The target is a protease from Corallococcus.

Target sequence: MFVLLALGLGSAGCSAPNHQPIIHAGPRPLGSPSTPGGLKFEEGTVIQLQLEVTDEDNDEIFYRWSQQPPNPAGVFSDPHTATPTWTVPAPPDDPNQSILLYVEVEDHNGGVLVGQSPSLYILPKQQ

Starting minibinder: GSKVIYYKDEKEPDKWAVDIEDERLKSREVVERLKKVLRKHSQGVYDLFSYFDLKKGSVKVVYPDKDVVKRFGDIIEDFLKSLN

Folding the sequences together gives this model.
């Protein structure tokens, strides 16, 4: 029983639909656990990202992926699609520094959904 | 003033939400500042969703842990109180 309006706004009136997107999964590396504690990936790994969002109106939905901090920079295959890959960069100087991946999803109403990945930690490439 | 509603989502594993409506959230500048505040408080939290509706002037935060949702609700209310 999934209805777009049930996730966000409680009861909505009939005078104007409020079509917030429904989030089913992610943003996170595909197959990653949903528990806290961060995720570790070796430098150079190509991570398939998971994001499952539906929008009842299905007009153009715009995606924008980014990372924080911006350096060391990984590479998104296409930051404007729902499920790009992200190639893990070289480790930062501080081994405890994590990277968070963000996705902004703009709906046709000018609303913005913001999702945040688990903390990602970078392991040096194995020799 | 702010209108604050907490509730439990019935569709997925126990997800909780806070929905906050405040006229100042119709300002893109205010929303961008709030996004930064929420990012600062997001360490160790994943699959966190926030939804901003600038027409209505609202923000919603959704997460499976009730205490995390309350924490973010408090952060948002404190942020709004800090606006002069």

All structures and binding changes described here are computed predictions, not experimental observations.

Computationally, the mutant carrying Y46S and S50D binds less well than the starting design, which remains the current lead. The binder's loop residue Y46 lies against target S34, T35, P36 and P118 and hydrogen-bonds to the S34 backbone, whereas serine hardly reaches the target. On binder strand 3, D50 keeps the backbone pairing with target V114. The lost ring is a plausible cause, but either change could contribute.

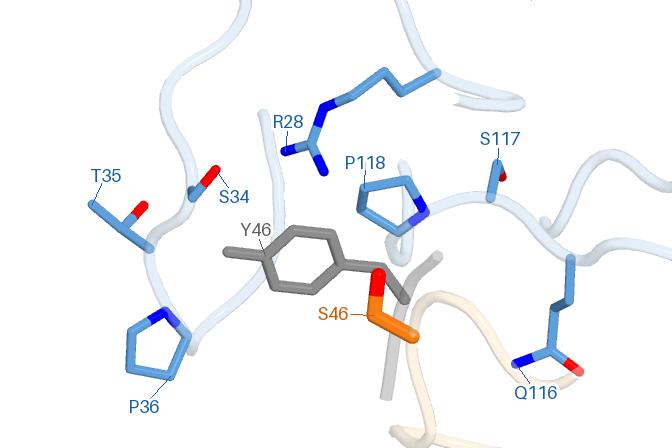
Y46S near target S34, T35, P36 and P118, with the old side chain gray, the new one orange and target residues blue. Each close-up shows one of several predicted models, with close polar atoms joined by dashes; a bond that most other predictions lack is treated as absent in the text.

In terms of binding, D9Y with F49I presumably leaves the binder on par with the current lead. Loop position 9 has no lasting target contact either way. On strand 3, isoleucine keeps the packing against target I23 but gives up G26, P27 and G115, suggesting those extra contacts add little. Neither change is kept.

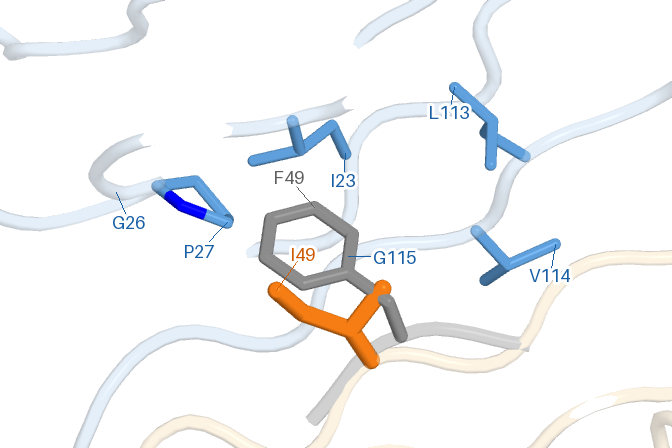
F49I beside target I23, G26, P27 and G115.

If D47L and K60R are introduced, the predicted verdict is about equal binding, and the lead stands. Leucine trades a salt bridge to target R28 and a backbone hydrogen bond to Q116 for packing against P27. On binder strand 4, R60 gains a hydrogen bond to target Q20. The effects may be small or may cancel.

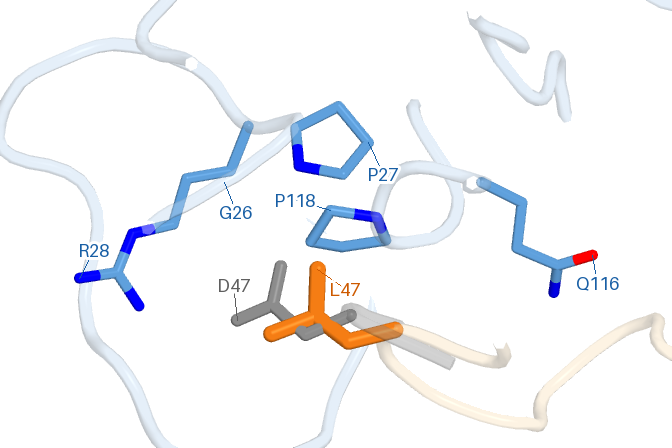
D47L beside target P27, R28 and Q116.

The change D47E gives a modelled hold that is neither tighter nor looser, and is not adopted. The longer acid preserves this loop's salt bridge to target R28, and losing the backbone bond to target Q116 appears to cost little.

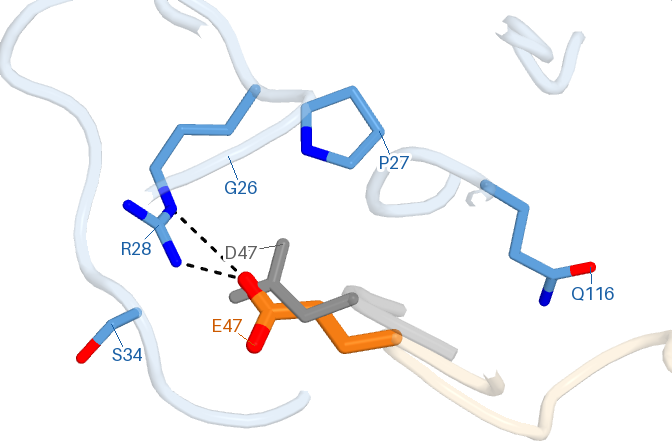
D47E with target R28 and Q116.

The S50I mutant is computed to bind less favorably than the current lead and is dropped. Backbone pairing with target V114 persists, and binder R28 even gains a salt bridge to target E106, so the contacts do not explain the decline.

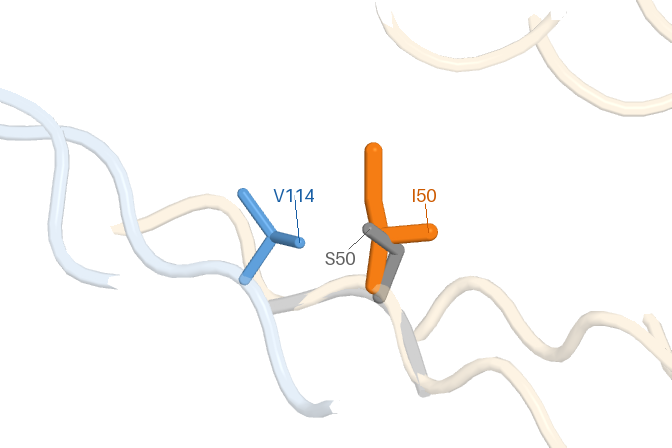
S50I next to target V114.

F49Q presumably makes the binder superior to the current lead, and is carried forward. Glutamine still rests against target I23 and adds a hydrogen bond to its backbone, which a phenyl ring cannot offer and which may explain the gain. Elsewhere, binder Y51 picks up target P21, while binder Y46 exchanges packing against target S34 for a bond to the G38 backbone.

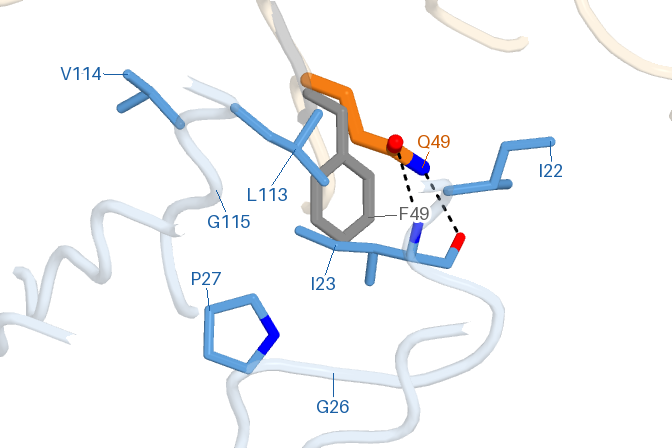
F49Q among target I23, G26, P27 and G115.

With F52Y and K60R, the forecast is improved binding, and both join the lead. Y52 pairs with the target V112 backbone and lies against V114, just as phenylalanine does. R60 packs against and hydrogen-bonds to target Q20, which lysine only grazes, and binder K15 gains a bond to the target I23 backbone. Arginine's longer reach may help, but its earlier pairing with D47L brings no gain, so the credit cannot be assigned.

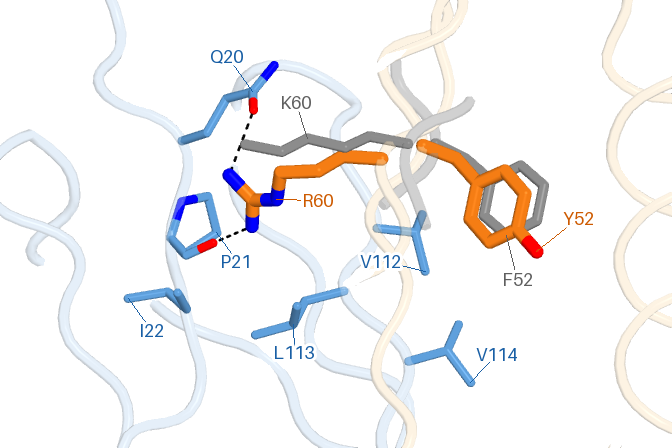
F52Y and K60R with target Q20, V112 and V114.

The changes E12L and L54Y tighten the predicted hold, making this mutant the current lead. Loop position 12 trades a hydrogen bond and packing with target H24 for nonpolar contact with I22, while Y54 only brushes target G110 and V112. Binder K11 also settles against target I22, and binder L48 against target Q116, though the K15 bond disappears. Covering hydrophobic I22 may help, but neither change is tested alone.

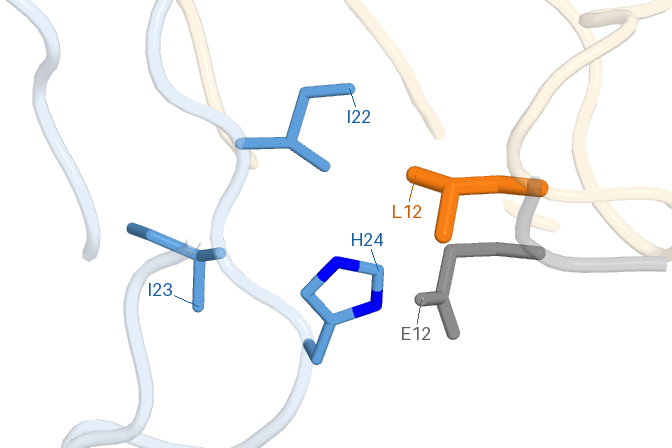
E12L beside target I22, I23 and H24.

Computationally, the mutant carrying K35E and Y46L binds far less well than the current lead and is discarded. K35, on binder helix 1, loses its salt bridge to target E104, and the binder shifts position. Leucine retains the tyrosine's contacts with target T35, P36 and P118, so placing an acid near E104 is the likelier cause.

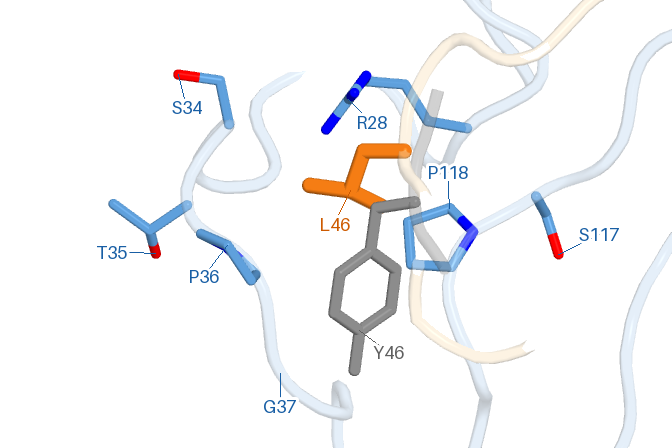
Y46L against target T35, P36 and P118.

For binding, Q49Y with Y51F presumably makes the binder far inferior, so the lead is unchanged. Y49 hydrogen-bonds to the target backbone at G26 instead of I23. Binder Y51 nestles among target Q20, P21, D107, G111, V112 and L113 and hydrogen-bonds to D107; without the hydroxyl, only the L113 contact remains. Binder R60 also loses its bond to target Q20. The hydroxyl may hold the ring in place.

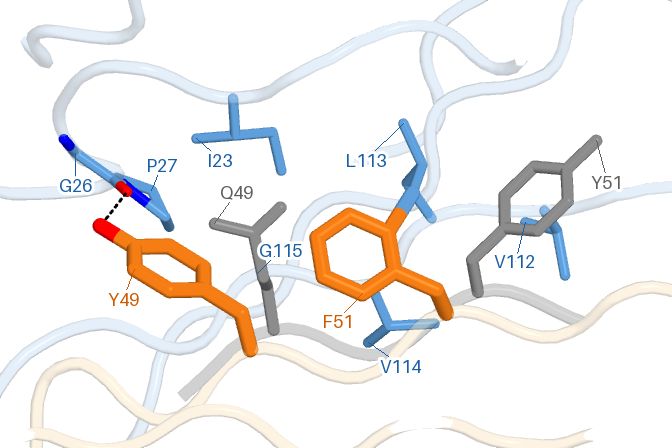
Y51F and Q49Y with target I23, G26, V112 and L113.

If Y51D is introduced alone, the expected result is severe impairment, and it is not kept. Aspartate retains only target L113, and the bond from binder R60 to target Q20 is lost again. A short acid probably cannot fill the tyrosine's site and may be repelled by target D107. New backbone bonds to target Q116 and G110 do not compensate.

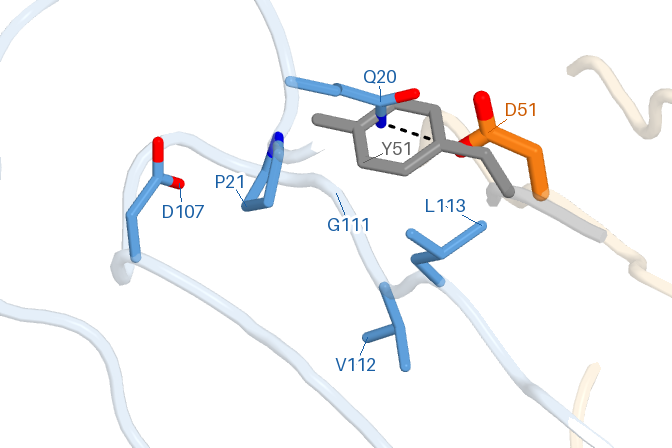
Y51D among target Q20, P21, D107 and L113.

The changes Q49A and Y51W leave the modelled hold much looser, and both are dropped. Alanine loses the packing and hydrogen bond to target I23. Tryptophan covers much of the tyrosine's site but misses target P21 and D107. Aromatic bulk apparently cannot make up for the combined losses.

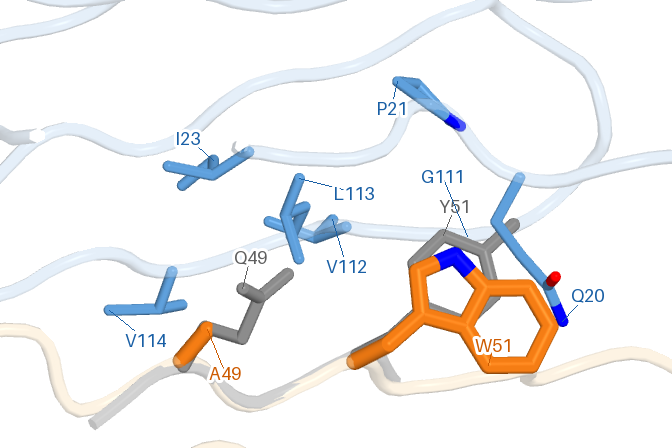
Y51W and Q49A with target Q20, I23, V112 and L113.

The mutant carrying Y46F and Y63A is computed to bind better than the current lead and replaces it. F46 lies along target S34, T35 and P36, gaining S34 and leaving P118, so the hydroxyl seems dispensable here. Position 63, on binder strand 4, makes no stable target contact before or after. The contacts do not reveal which change helps.

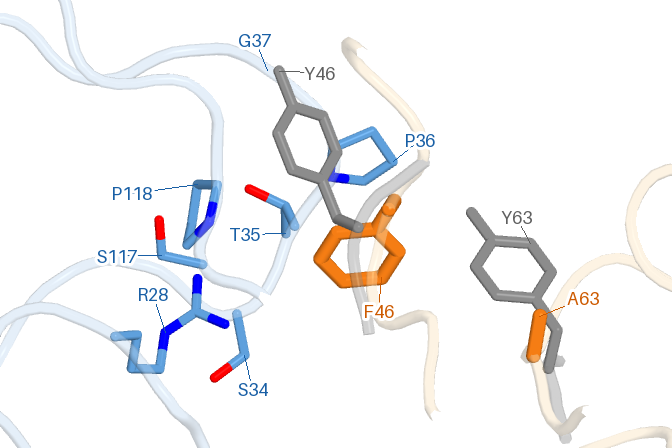
Y46F and Y63A, with target S34, T35, P36 and P118.

L12F with R60A presumably puts binding on par with the current lead, which is retained. F12 adds target T54 to the leucine's contacts with I22 and H24, while A60 forfeits the hydrogen bond to target Q20. The binder shifts, and its K11 leaves target I22. Gains and losses may balance.

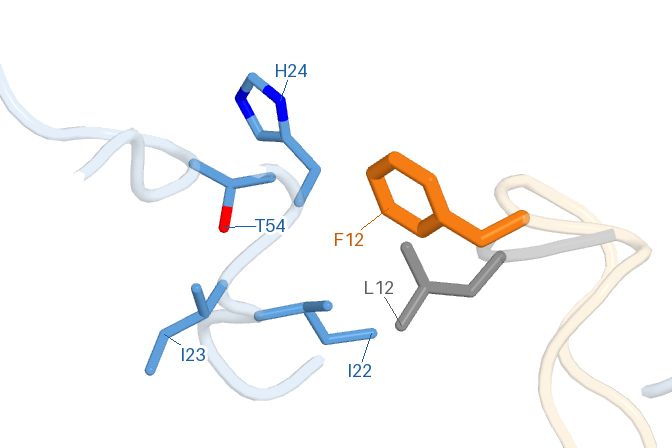
L12F beside target I22, H24 and T54.

If F46W and Y51M are introduced, the prediction is impaired binding, and neither is adopted. W46 adds contact with target P118, but methionine reaches only target Q20 and L113 and loses the bond to D107. Binder R60 no longer bonds to Q20 either. This fits a need for tyrosine at 51, although tryptophan's share is unknown.

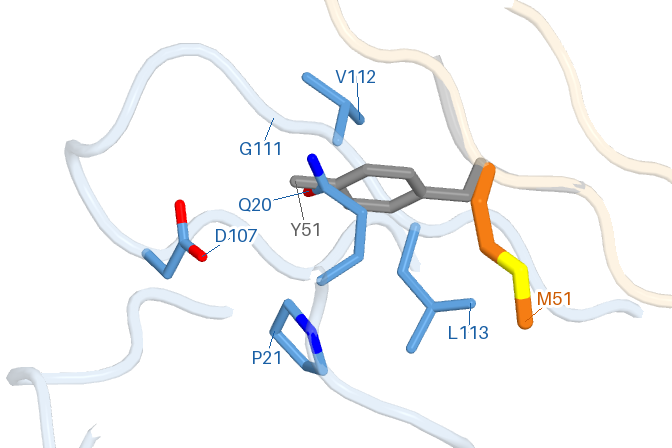
Y51M among target Q20, D107 and L113.

The changes L48V and D53N, both on strand 3, neither tighten nor loosen the computed hold and are left out. Valine meets target Q116 as leucine does, and position 53 stays at the fringe of the interface. Binder Y54 gains backbone pairing with target G110 while binder S42 loses its bond to target Y102, perhaps an even trade.

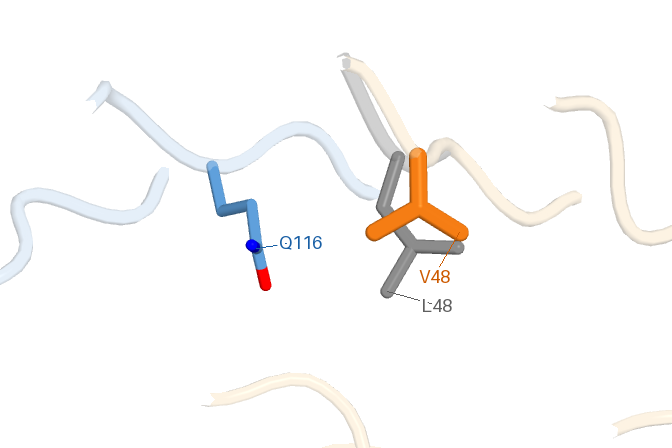
L48V next to target Q116.

Computationally, the mutant carrying K35L and Q49I binds far less favorably than the current lead and is set aside. L35 loses the salt bridge to target E104, I49 touches target I23 without hydrogen-bonding to it, and the binder sits differently. Both nonpolar replacements remove a specific polar interaction, and either loss could matter.

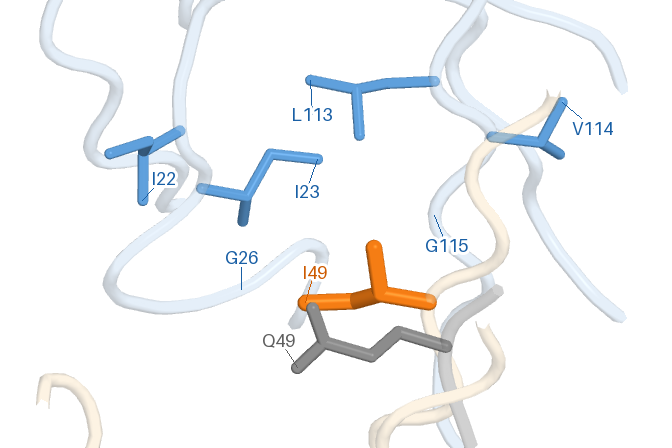
Q49I beside target I22, I23 and L113.

Q43M with S50Y presumably makes the binder inferior to the current lead, and neither is kept. M43 lies against target L100 as glutamine does. Y50 keeps the backbone pairing with target V114 and adds packing there, but the binder moves. Every replacement tried for S50 accompanies weaker predicted binding, hinting that a small, neutral residue suits this position.

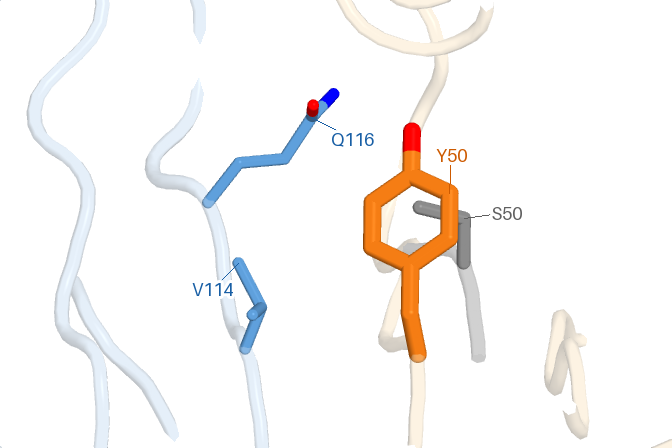
S50Y with target V114 and Q116.

The best design overall carries E12L, Y46F, F49Q, F52Y, L54Y, K60R and Y63A. It is predicted to bind far better than the starting design, and its interface is modelled with confidence.

Final sequence: GSKVIYYKDEKLPDKWAVDIEDERLKSREVVERLKKVLRKHSQGVFDLQSYYDYKKGSVRVVAPDKDVVKRFGDIIEDFLKSLN

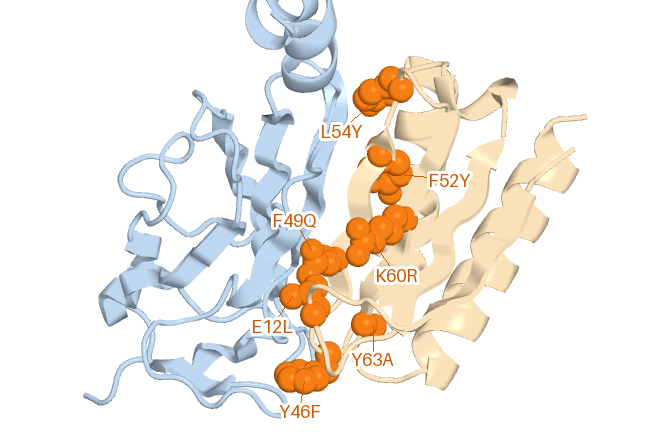
The final complex, with the target pale blue, the binder pale orange and side chains that differ from the start as orange spheres.

Against this target, the predictions favor a binder strand that pairs through positions 50 and 52 with the backbone of target V114 and V112. On that strand they prefer glutamine at 49 to bond to the target I23 backbone, serine at 50, and especially tyrosine at 51 to fill its site and bond to target D107. Binder helix 1 contributes K35 opposite target E104, and S42 bonding to target Y102 and Q116.

Paired changes suggest, less firmly, an aromatic ring at 46 against target S34 to P36, and a hydrophobic residue at 12 against target I22 and H24. Arginine at 60 reaches target Q20 but may be replaceable, and binder positions 47, 48 and 53 tolerate the changes tried. The predictions argue against replacing Y51, enlarging S50, giving up the amide of Q49 or removing the positive charge at 35.